Changes to a minibinder against a DUF2750 domain-containing protein

The target is a DUF2750 domain-containing protein from Rhodanobacteraceae.

Target sequence: MKEIEAVSKLSREARVEHFIKRVVGHEELWGIQRDGWVLAGNGSGLEVFQVWPHEEYARLCCVGEWEDCEPAAISMDDFMNTFVPDFDEKRIVVGVFYTPTDNGVLMPPYELAQQLQAHEDEWY

Starting binder sequence: SLLFVDVRRDENGRFVARTTLNGVPVELTADTIDELVEKIREAAREHGVELSEDNSSLAEYMEAIKVGEELTYSMRA

Computed backbone of the complex, before any changes:
Amino acid sequence: MKEIEAVSKLSREARVEHFIKRVVGHEELWGIQRDGWVLAGNGSGLEVFQVWPHEEYARLCCVGEWEDCEPAAISMDDFMNTFVPDFDEKRIVVGVFYTPTDNGVLMPPYELAQQLQAHEDEWY
Amino acid sequence: SLLFVDVRRDENGRFVARTTLNGVPVELTADTIDELVEKIREAAREHGVELSEDNSSLAEYMEAIKVGEELTYSMRA
Repeated sequence: MKEIEAVSKLSREARVEHFIKRVVGHEELWGIQRDGWVLAGNGSGLEVFQVWPHEEYARLCCVGEWEDCEPAAISMDDFMNTFVPDFDEKRIVVGVFYTPTDNGVLMPPYELAQQLQAHEDEWY
Repeated sequence: SLLFVDVRRDENGRFVARTTLNGVPVELTADTIDELVEKIREAAREHGVELSEDNSSLAEYMEAIKVGEELTYSMRA
């Protein structure tokens, strides 16, 4: 409870850093589903796949029009090898670490993949 | 490293970027996303930050911003 509140109050930059470190360390990330994976569209062609470092952060955002969504885990391997190429072909941008009170950071799928790979390389 | 850029589309349909370059806040305005990206790159260079050429695909995502919408994007340095 306290950790979730503290991390949620971090700046967007700090939340991105937290996301990258946790995803590489635990080899999984989280999206949301409602009859399949959910994309957030702005009605003008922007399609965002939102991701979180942990189930509880994703669940905090399942409110309002998203209240019937459920967090679901994605392995880092599946994300890197399947989701990222698919998102690139479909021109889907990744939205990293939204909170109920603050937007996340938009990244092209291969940019996020590169950030995760770079951090993983440093881990060794 | 990443440069975080807040991009919004104002009432006239122009693009406005706000960012911080080596501790200095910068605001840039352009009529097109291609012009905005070039202005961000030049401003970054003026502050000692060389943005990666890999950021070219980001412009496509920025073009979809609606009037009154503000989104945060990352650009690789």

All structures and the effects of every change are inferred from computer predictions, not measured.

Step 1. E60->R/S74->Y ranks about the same as the starting design, which is kept. Binder E60 forms a salt bridge with target R91; R60 pairs with target D88 instead, but brings a positive charge close to R91. Binder Y74 keeps the backbone hydrogen bond to target L106 and adds packing and hydrogen bonds with target E111 and Q115, while binder L2 loses its contact with Q115. Gains and losses may cancel.

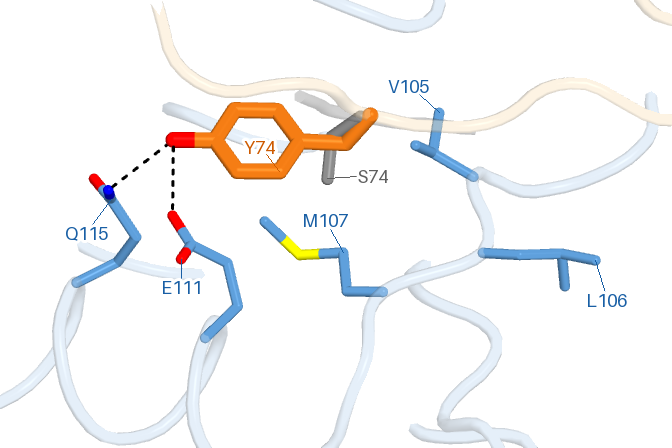
S74->Y, with the old side chain in gray, the new one in orange, and target L106, M107, E111 and Q115 in blue. Here and below, any dashes link polar atoms that lie close in one sampled model; the text goes by what most predictions agree on, which may be fewer bonds.

Step 2. With F4->L/D6->E/E60->W/R76->A, the modelled interface deteriorates sharply, and the binder can no longer be placed reliably. In the starting design, F4 rests on target E13, V16 and V105, while D6, E60 and R76 form salt bridges with target R12, R91 and E111, respectively. A smaller side chain at 4 and lost charges at 60 and 76 are plausible costs, but their effects cannot be separated.

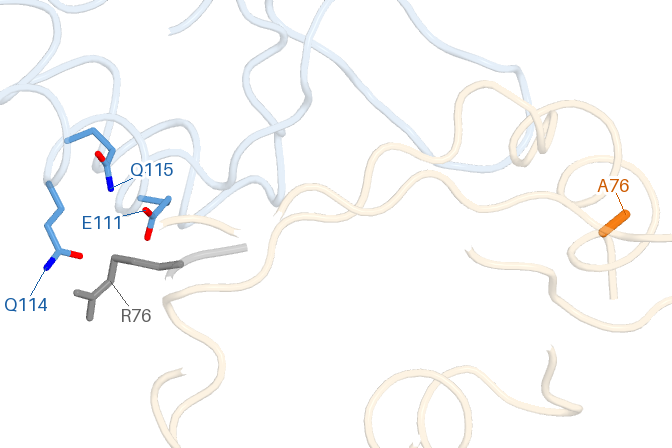
R76->A near target E111, Q114 and Q115, with the variant laid onto the earlier pose.

Step 3. S74->H leaves the ranking essentially unchanged and is not carried forward. Binder S74 pairs its backbone with target L106 and lies against target M107. In a shifted pose, H74 instead hydrogen bonds to target E111 and Q114. Binder F4 leaves target E13 and V16 for E111, and binder G68 and E69 reach target R12 and L106, respectively. One set of contacts seems to be traded for another of similar worth.

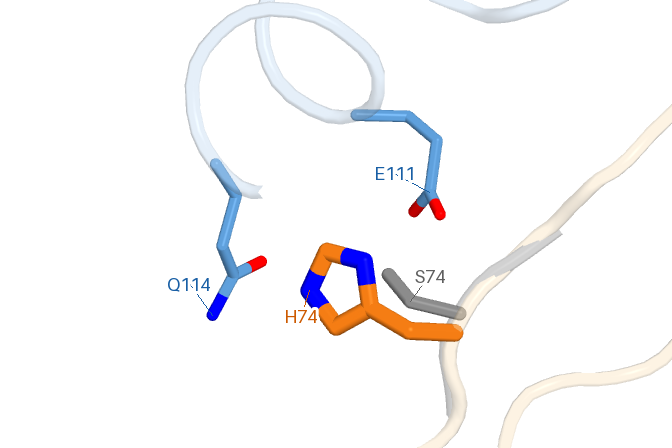
S74->H beside target E111 and Q114, with the old binder laid onto the new pose.

Step 4. L58->A/E60->F/I65->A/S74->E ranks far worse and yields no dependable pose. Alanine shortens both binder L58, which covers target P108, and binder I65, which only grazes target N42. The change at 60 removes the charge paired with target R91, and a glutamate at 74 could be repelled by target E111. Which of these matters is unresolved.

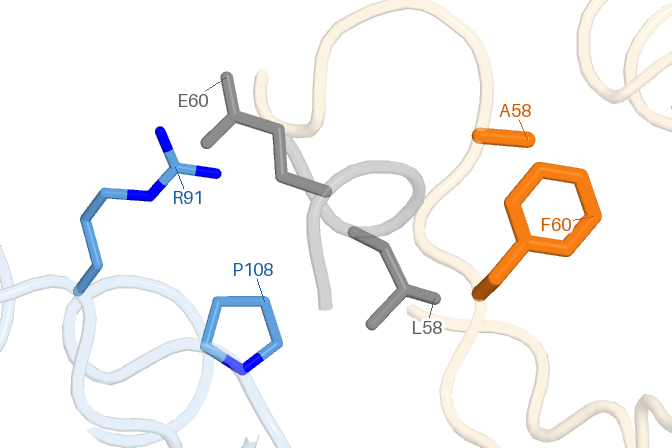
E60->F and L58->A near target R91 and P108, superposed on the earlier pose.

Step 5. F4->Y/D54->E/Y73->H/R76->Y makes the modelled interface deteriorate greatly, leaving the binder's placement uncertain. Binder F4 gains a hydroxyl near target V16 and V105, and binder Y73, which lies on target L106, becomes smaller and more polar. Tyrosine at 76 cannot form the salt bridge to target E111, while binder D54 has only a glancing contact with target Q114 to lose. Added polarity at nonpolar contacts is one possible cause.

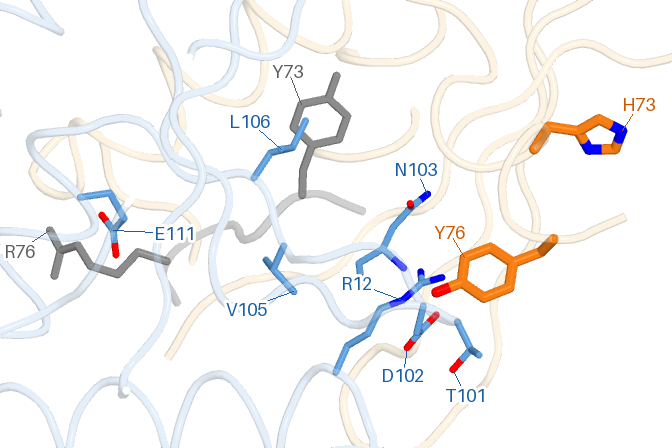
R76->Y and Y73->H on the earlier pose, with target residues including R12, N103, L106 and E111.

Step 6. K66->Y/T72->I ranks much worse, and no clear binding mode emerges. Binder K66 lies along target N42 and S44 and hydrogen bonds to the N42 backbone. Binder T72 hydrogen bonds to target R12 and pairs its backbone with target L106. Isoleucine lacks threonine's hydroxyl and tyrosine lacks lysine's flexible reach, so either change could disrupt a polar contact.

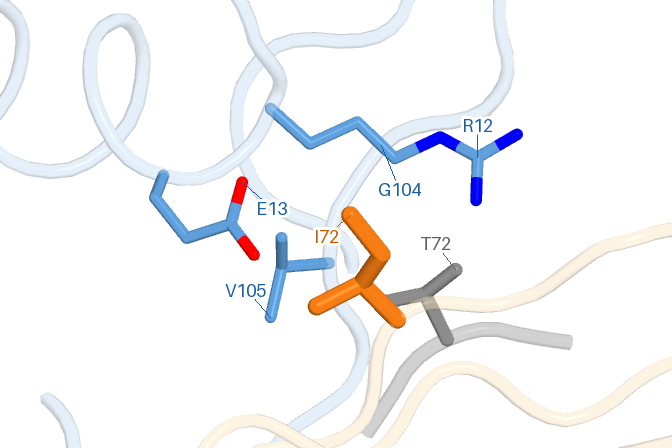
T72->I with target R12, E13, G104 and V105.

Step 7. With E60->F alone, the modelled interface improves, and this becomes the best design so far. The salt bridge to target R91 disappears, but binder F60 still lies against that arginine. An aromatic ring can cover arginine's long chain and flat charged end, which may be worth more here than an exposed ion pair. The same change is part of step 4, so that loss probably comes from the other changes or from the combination.

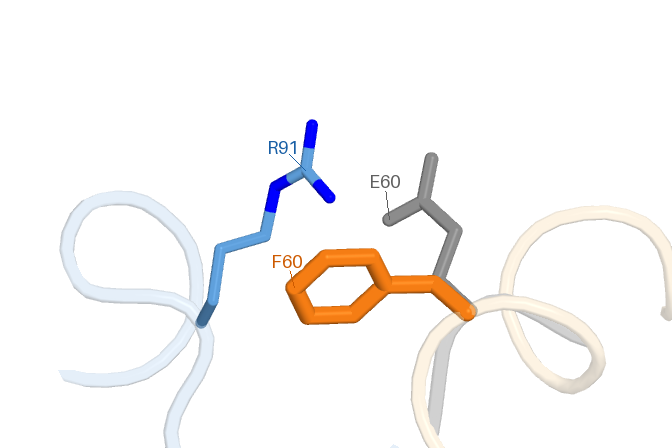
E60->F beside target R91.

Step 8. Y61->F/R76->L ranks far worse than the F60 design, with no trustworthy pose. Binder Y61 nestles among target L46, R91, I92, V93 and P108; phenylalanine keeps its ring but drops its hydroxyl. Leucine cannot reproduce binder R76's salt bridge to target E111 or its hydrogen bond to target Q114. The loss of either polar group could be responsible.

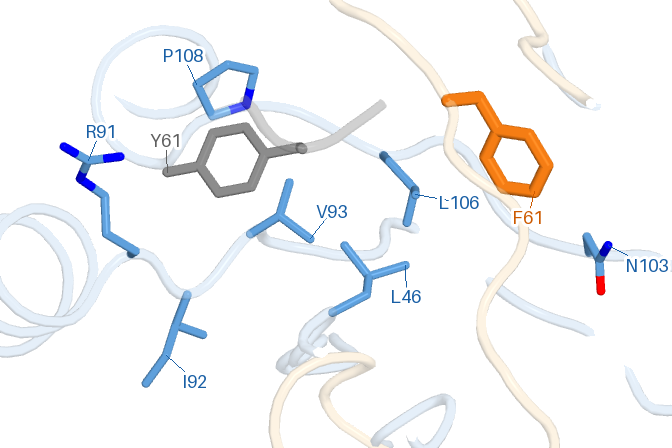
Y61->F among target L46, R91, I92, V93 and P108, overlaid on the earlier pose.

Step 9. After I65->V, the modelled interface deteriorates severely, and the binder has no settled position. Binder I65 sits in a loop and only brushes target N42, and valine is just one carbon smaller. The contacts do not explain so large an effect.

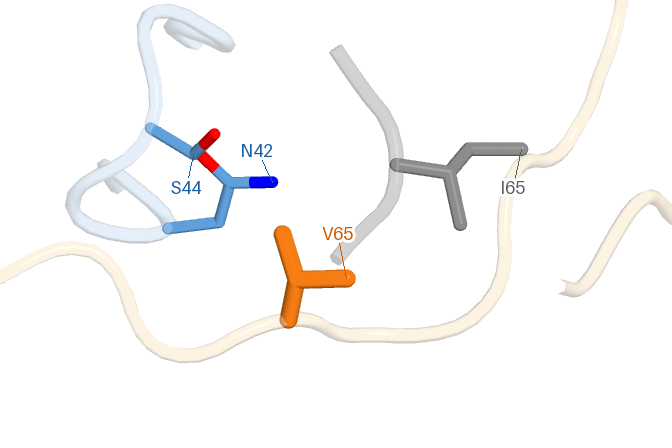
I65->V near target N42 and S44, shown on the earlier pose.

Step 10. V37->I/L58->M ranks better, and both changes join F60 in the best design so far. Binder position 37, in the first helix, makes no consistent target contact with either side chain. In the second helix, L58 touches target P108, whereas M58 reaches target M107 as well. The longer, flexible methionine may follow this nonpolar surface more closely, although an indirect contribution from I37 cannot be excluded.

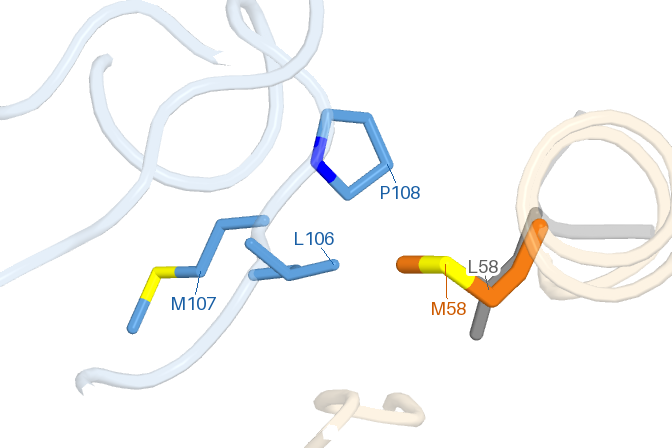
L58->M with target L106, M107 and P108.

Step 11. L2->F/A64->S/E69->N/S74->K ranks far worse than the step 10 design, and the prediction finds no reliable arrangement. Binder L2, against target M107, E111 and Q115, becomes bulkier, and binder A64, against target L46, becomes polar. The other changes alter binder E69, which hydrogen bonds to target N42, and binder S74, which bonds to the backbone of target L106. The loss cannot be assigned to any one site.

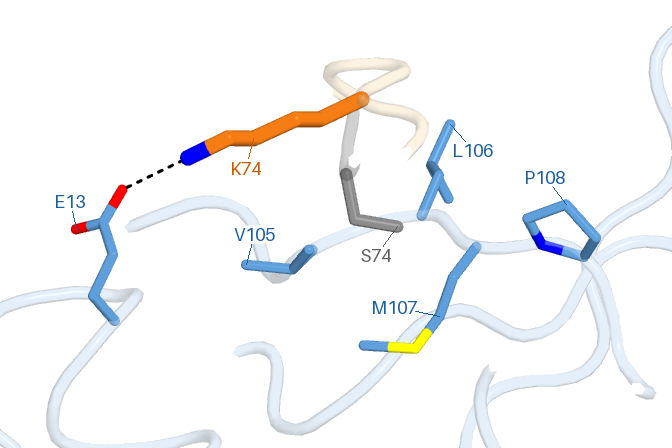
S74->K with target E13, V105, L106, M107 and P108.

Step 12. L2->Q/M58->Y/E70->N/T72->S causes a large deterioration of the modelled interface, leaving no credible pose. Glutamine makes binder position 2 polar beside target M107, and tyrosine puts a rigid ring where binder M58 meets target M107 and P108. Serine keeps binder T72's hydroxyl but loses a methyl that may help it pack against target R12 and V105. Binder E70 bonds to target N103 through its backbone, so that change is harder to interpret.

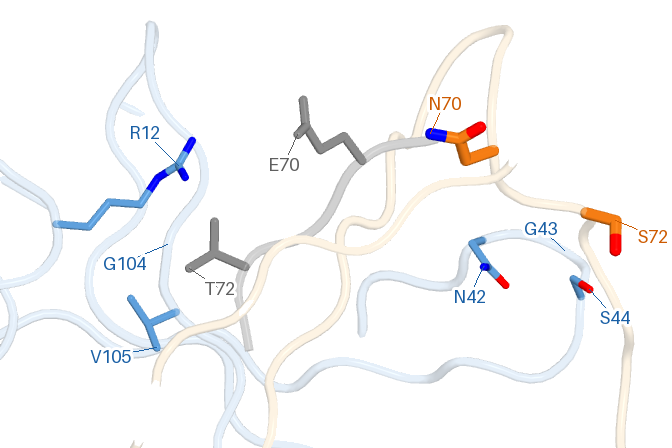
T72->S and E70->N on the earlier pose, near target R12, N42, S44 and V105.

Step 13. F4->Y/A64->Y/K66->E/S74->R ranks much worse, and the docking becomes uncertain. Binder A64 sits against target L46 with its backbone bonded to target N42, so tyrosine may be too large there. Glutamate cannot donate binder K66's hydrogen bond to the N42 backbone, and arginine adds bulk and charge at 74, beside target L106. As in step 5, position 4 gains a hydroxyl near target V16 and V105, but neither step isolates it.

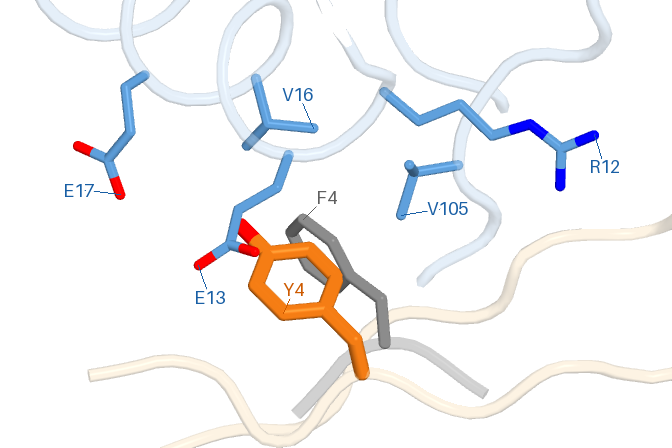
F4->Y among target R12, E13, V16, E17 and V105.

Step 14. With S57->L, the modelled interface deteriorates strongly. Binder S57 only skims target P108, and L57 makes similarly faint contact with target D88 and P108. Elsewhere, binder A64 gains a backbone hydrogen bond to target S44, and binder S74 loses a hydrogen bond to the backbone of target L106. These small differences do not account for the size of the drop.

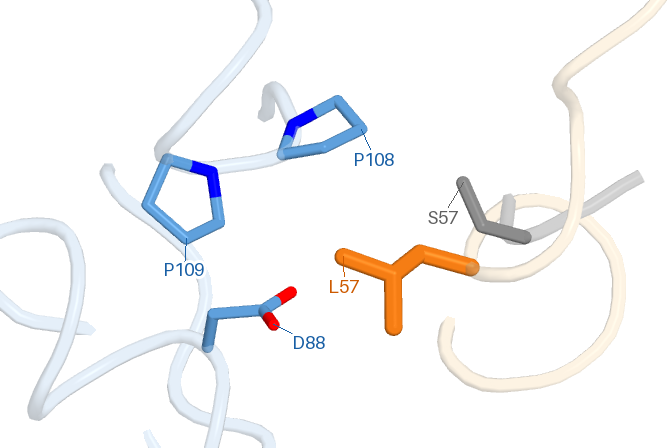
S57->L near target D88, P108 and P109.

Step 15. L71->D ranks far worse and gives no well-defined complex. Binder L71, in the fourth strand, lies against target L106, leucine on leucine. Aspartate is shorter and charged, so it probably gives up that hydrophobic contact and is costly to withdraw from water at such a site.

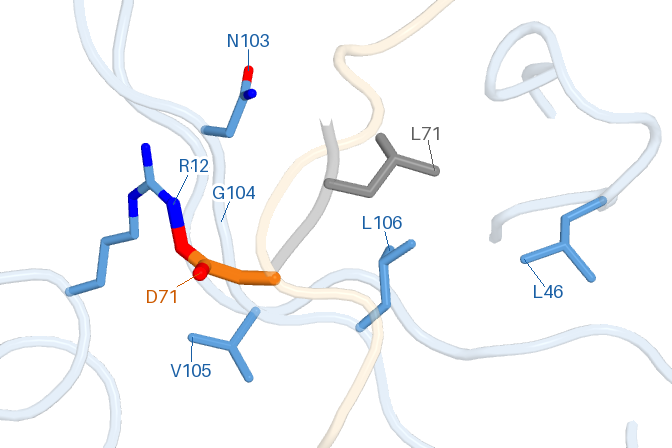
L71->D with target residues including L46, N103, V105 and L106.

Step 16. Y61->K brings a steep deterioration of the modelled interface, and the binder loses its defined placement. The ring of binder Y61 contacts target L46, R91, V93 and P108. Lysine offers no broad flat face and would put a positive charge in a largely nonpolar site next to R91; both features likely count against it.

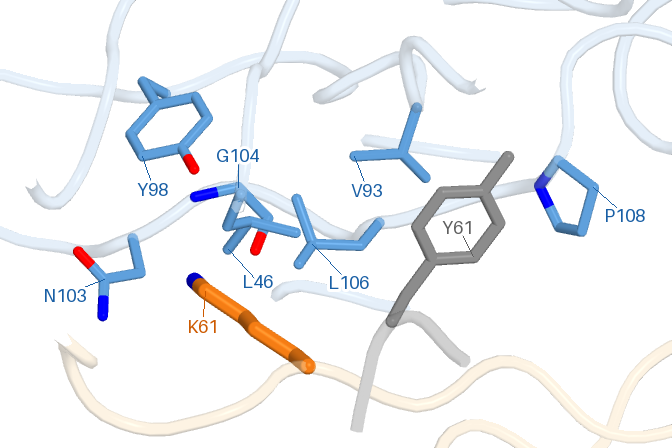
Y61->K near target L46, V93, L106 and P108, superposed on the earlier pose.

Step 17. Y61->L also ranks far worse. A pose is still predicted, but binder L61 touches only target V93, losing the tyrosine's contacts with target L46, R91 and P108. Together with step 16, this suggests that hydrophobicity is not enough and that the site favors tyrosine's size and shape, perhaps also its hydroxyl.

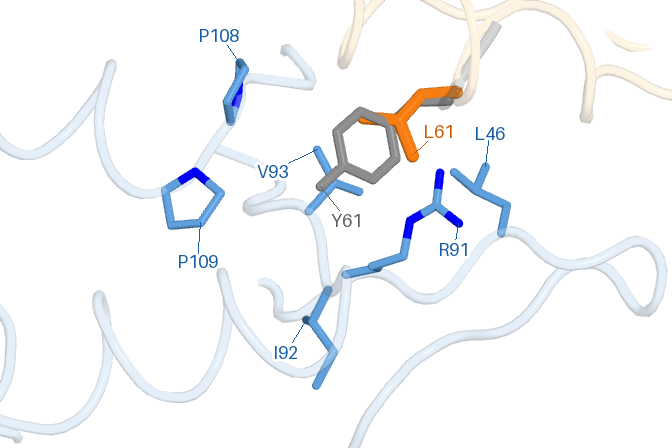
Y61->L among target L46, R91, I92, V93 and P108.

Step 18. Under F4->R/M58->K, the modelled interface deteriorates heavily, and no convincing pose remains. Binder F4 lies on target R12, E13, V16 and V105, and binder M58 on target M107 and P108. Both changes put charge where a nonpolar side chain packs, and arginine at 4 could also be repelled by target R12. Either might be enough to explain the result.

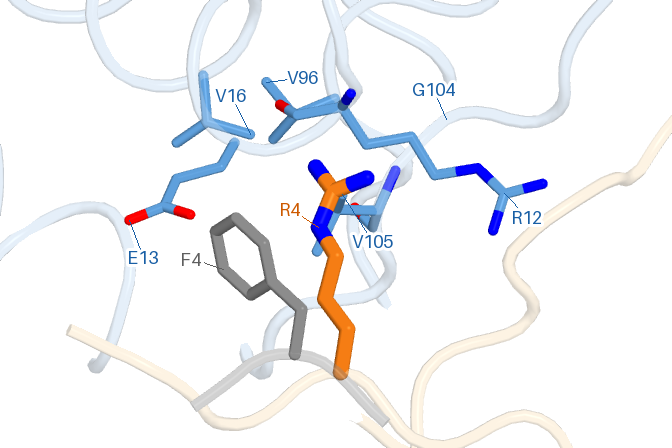
F4->R near target R12, E13, V16 and V105, laid onto the earlier pose.

Step 19. S57->L/I65->V/V67->T/Y73->F ranks far better than the step 10 design, and all four changes are kept. Binder L57 now lies against target R91, F73 preserves the contact with target L106, V65 still only brushes target N42, and T67, like V67, has no lasting target contact. Binder Y61 gains a hydrogen bond to the backbone of target I92. Binder S74 trades its side-chain hydrogen bond to target L106 for one to target E111, while binder R76 loses its salt bridge to E111. Because I65->V and S57->L each rank far worse alone (steps 9 and 14), their effects appear to depend on the surrounding sequence, and no single change can take the credit.

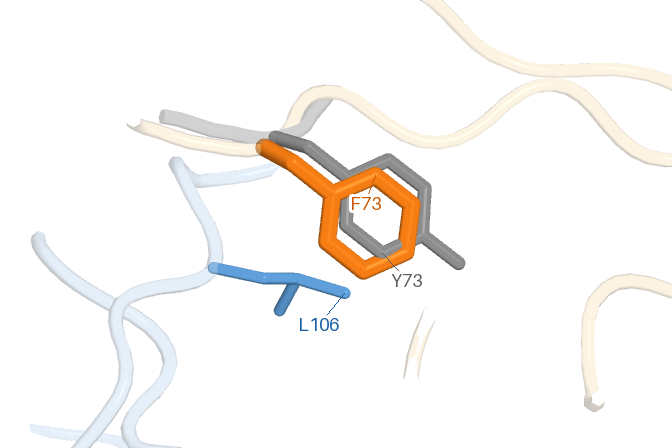
Y73->F beside target L106.

The step 19 design is the best overall, ranking far better than the start with a confidently predicted interface. It carries V37->I/S57->L/L58->M/E60->F/I65->V/V67->T/Y73->F.

Final binder sequence: SLLFVDVRRDENGRFVARTTLNGVPVELTADTIDELIEKIREAAREHGVELSEDNSLMAFYMEAVKTGEELTFSMRA

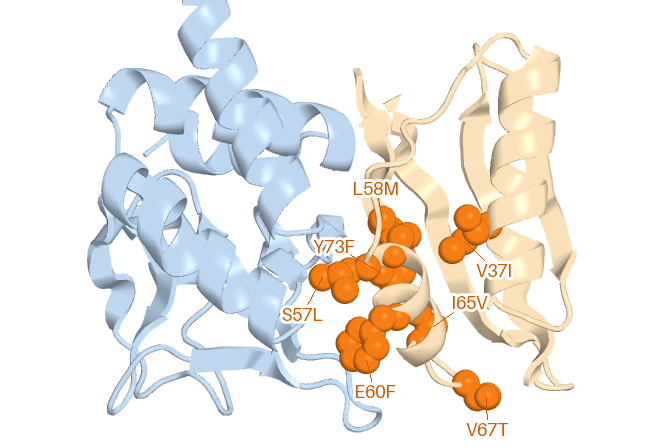
The whole final complex, with the target in pale blue, the binder in pale orange, and side chains that differ from the start as orange spheres.

Against this target, the predictions favor a binder strand whose backbone pairs with target L106, here through T72 and S74, with nonpolar side chains at 71 and 73 covering that leucine. On another strand, binder F4 lies on target V16 and V105, and binder L2 on target E111 and Q115. The binder's second helix supplies the other main surface: tyrosine at 61 among target L46, R91, I92, V93 and P108, a flexible nonpolar residue at 58 over target P108, and phenylalanine in preference to glutamate at 60 against target R91. Leucine at 57 also reaches R91, but is favored only in the final combination.

Polar contacts surround this packing. Binder D6 and T72 engage target R12; the backbone of the small binder residue A64, together with K66 and E69, engages target N42; and binder S74 and R76 hydrogen bond to target E111 and Q114, respectively. Most of these positions are changed only in groups, so their individual requirements are less certain, though 74 accepts histidine, or tyrosine alongside E60->R, without gain.

The predictions most clearly disfavor aspartate at 71 and lysine or leucine at 61. Combinations that put polar or charged groups at 4 or 58, or that replace T72 or R76, also rank far worse. Changes at the rim, such as those at 57 and 65, are best judged in the full sequence, since the same change can appear in both a large predicted loss and a large predicted gain.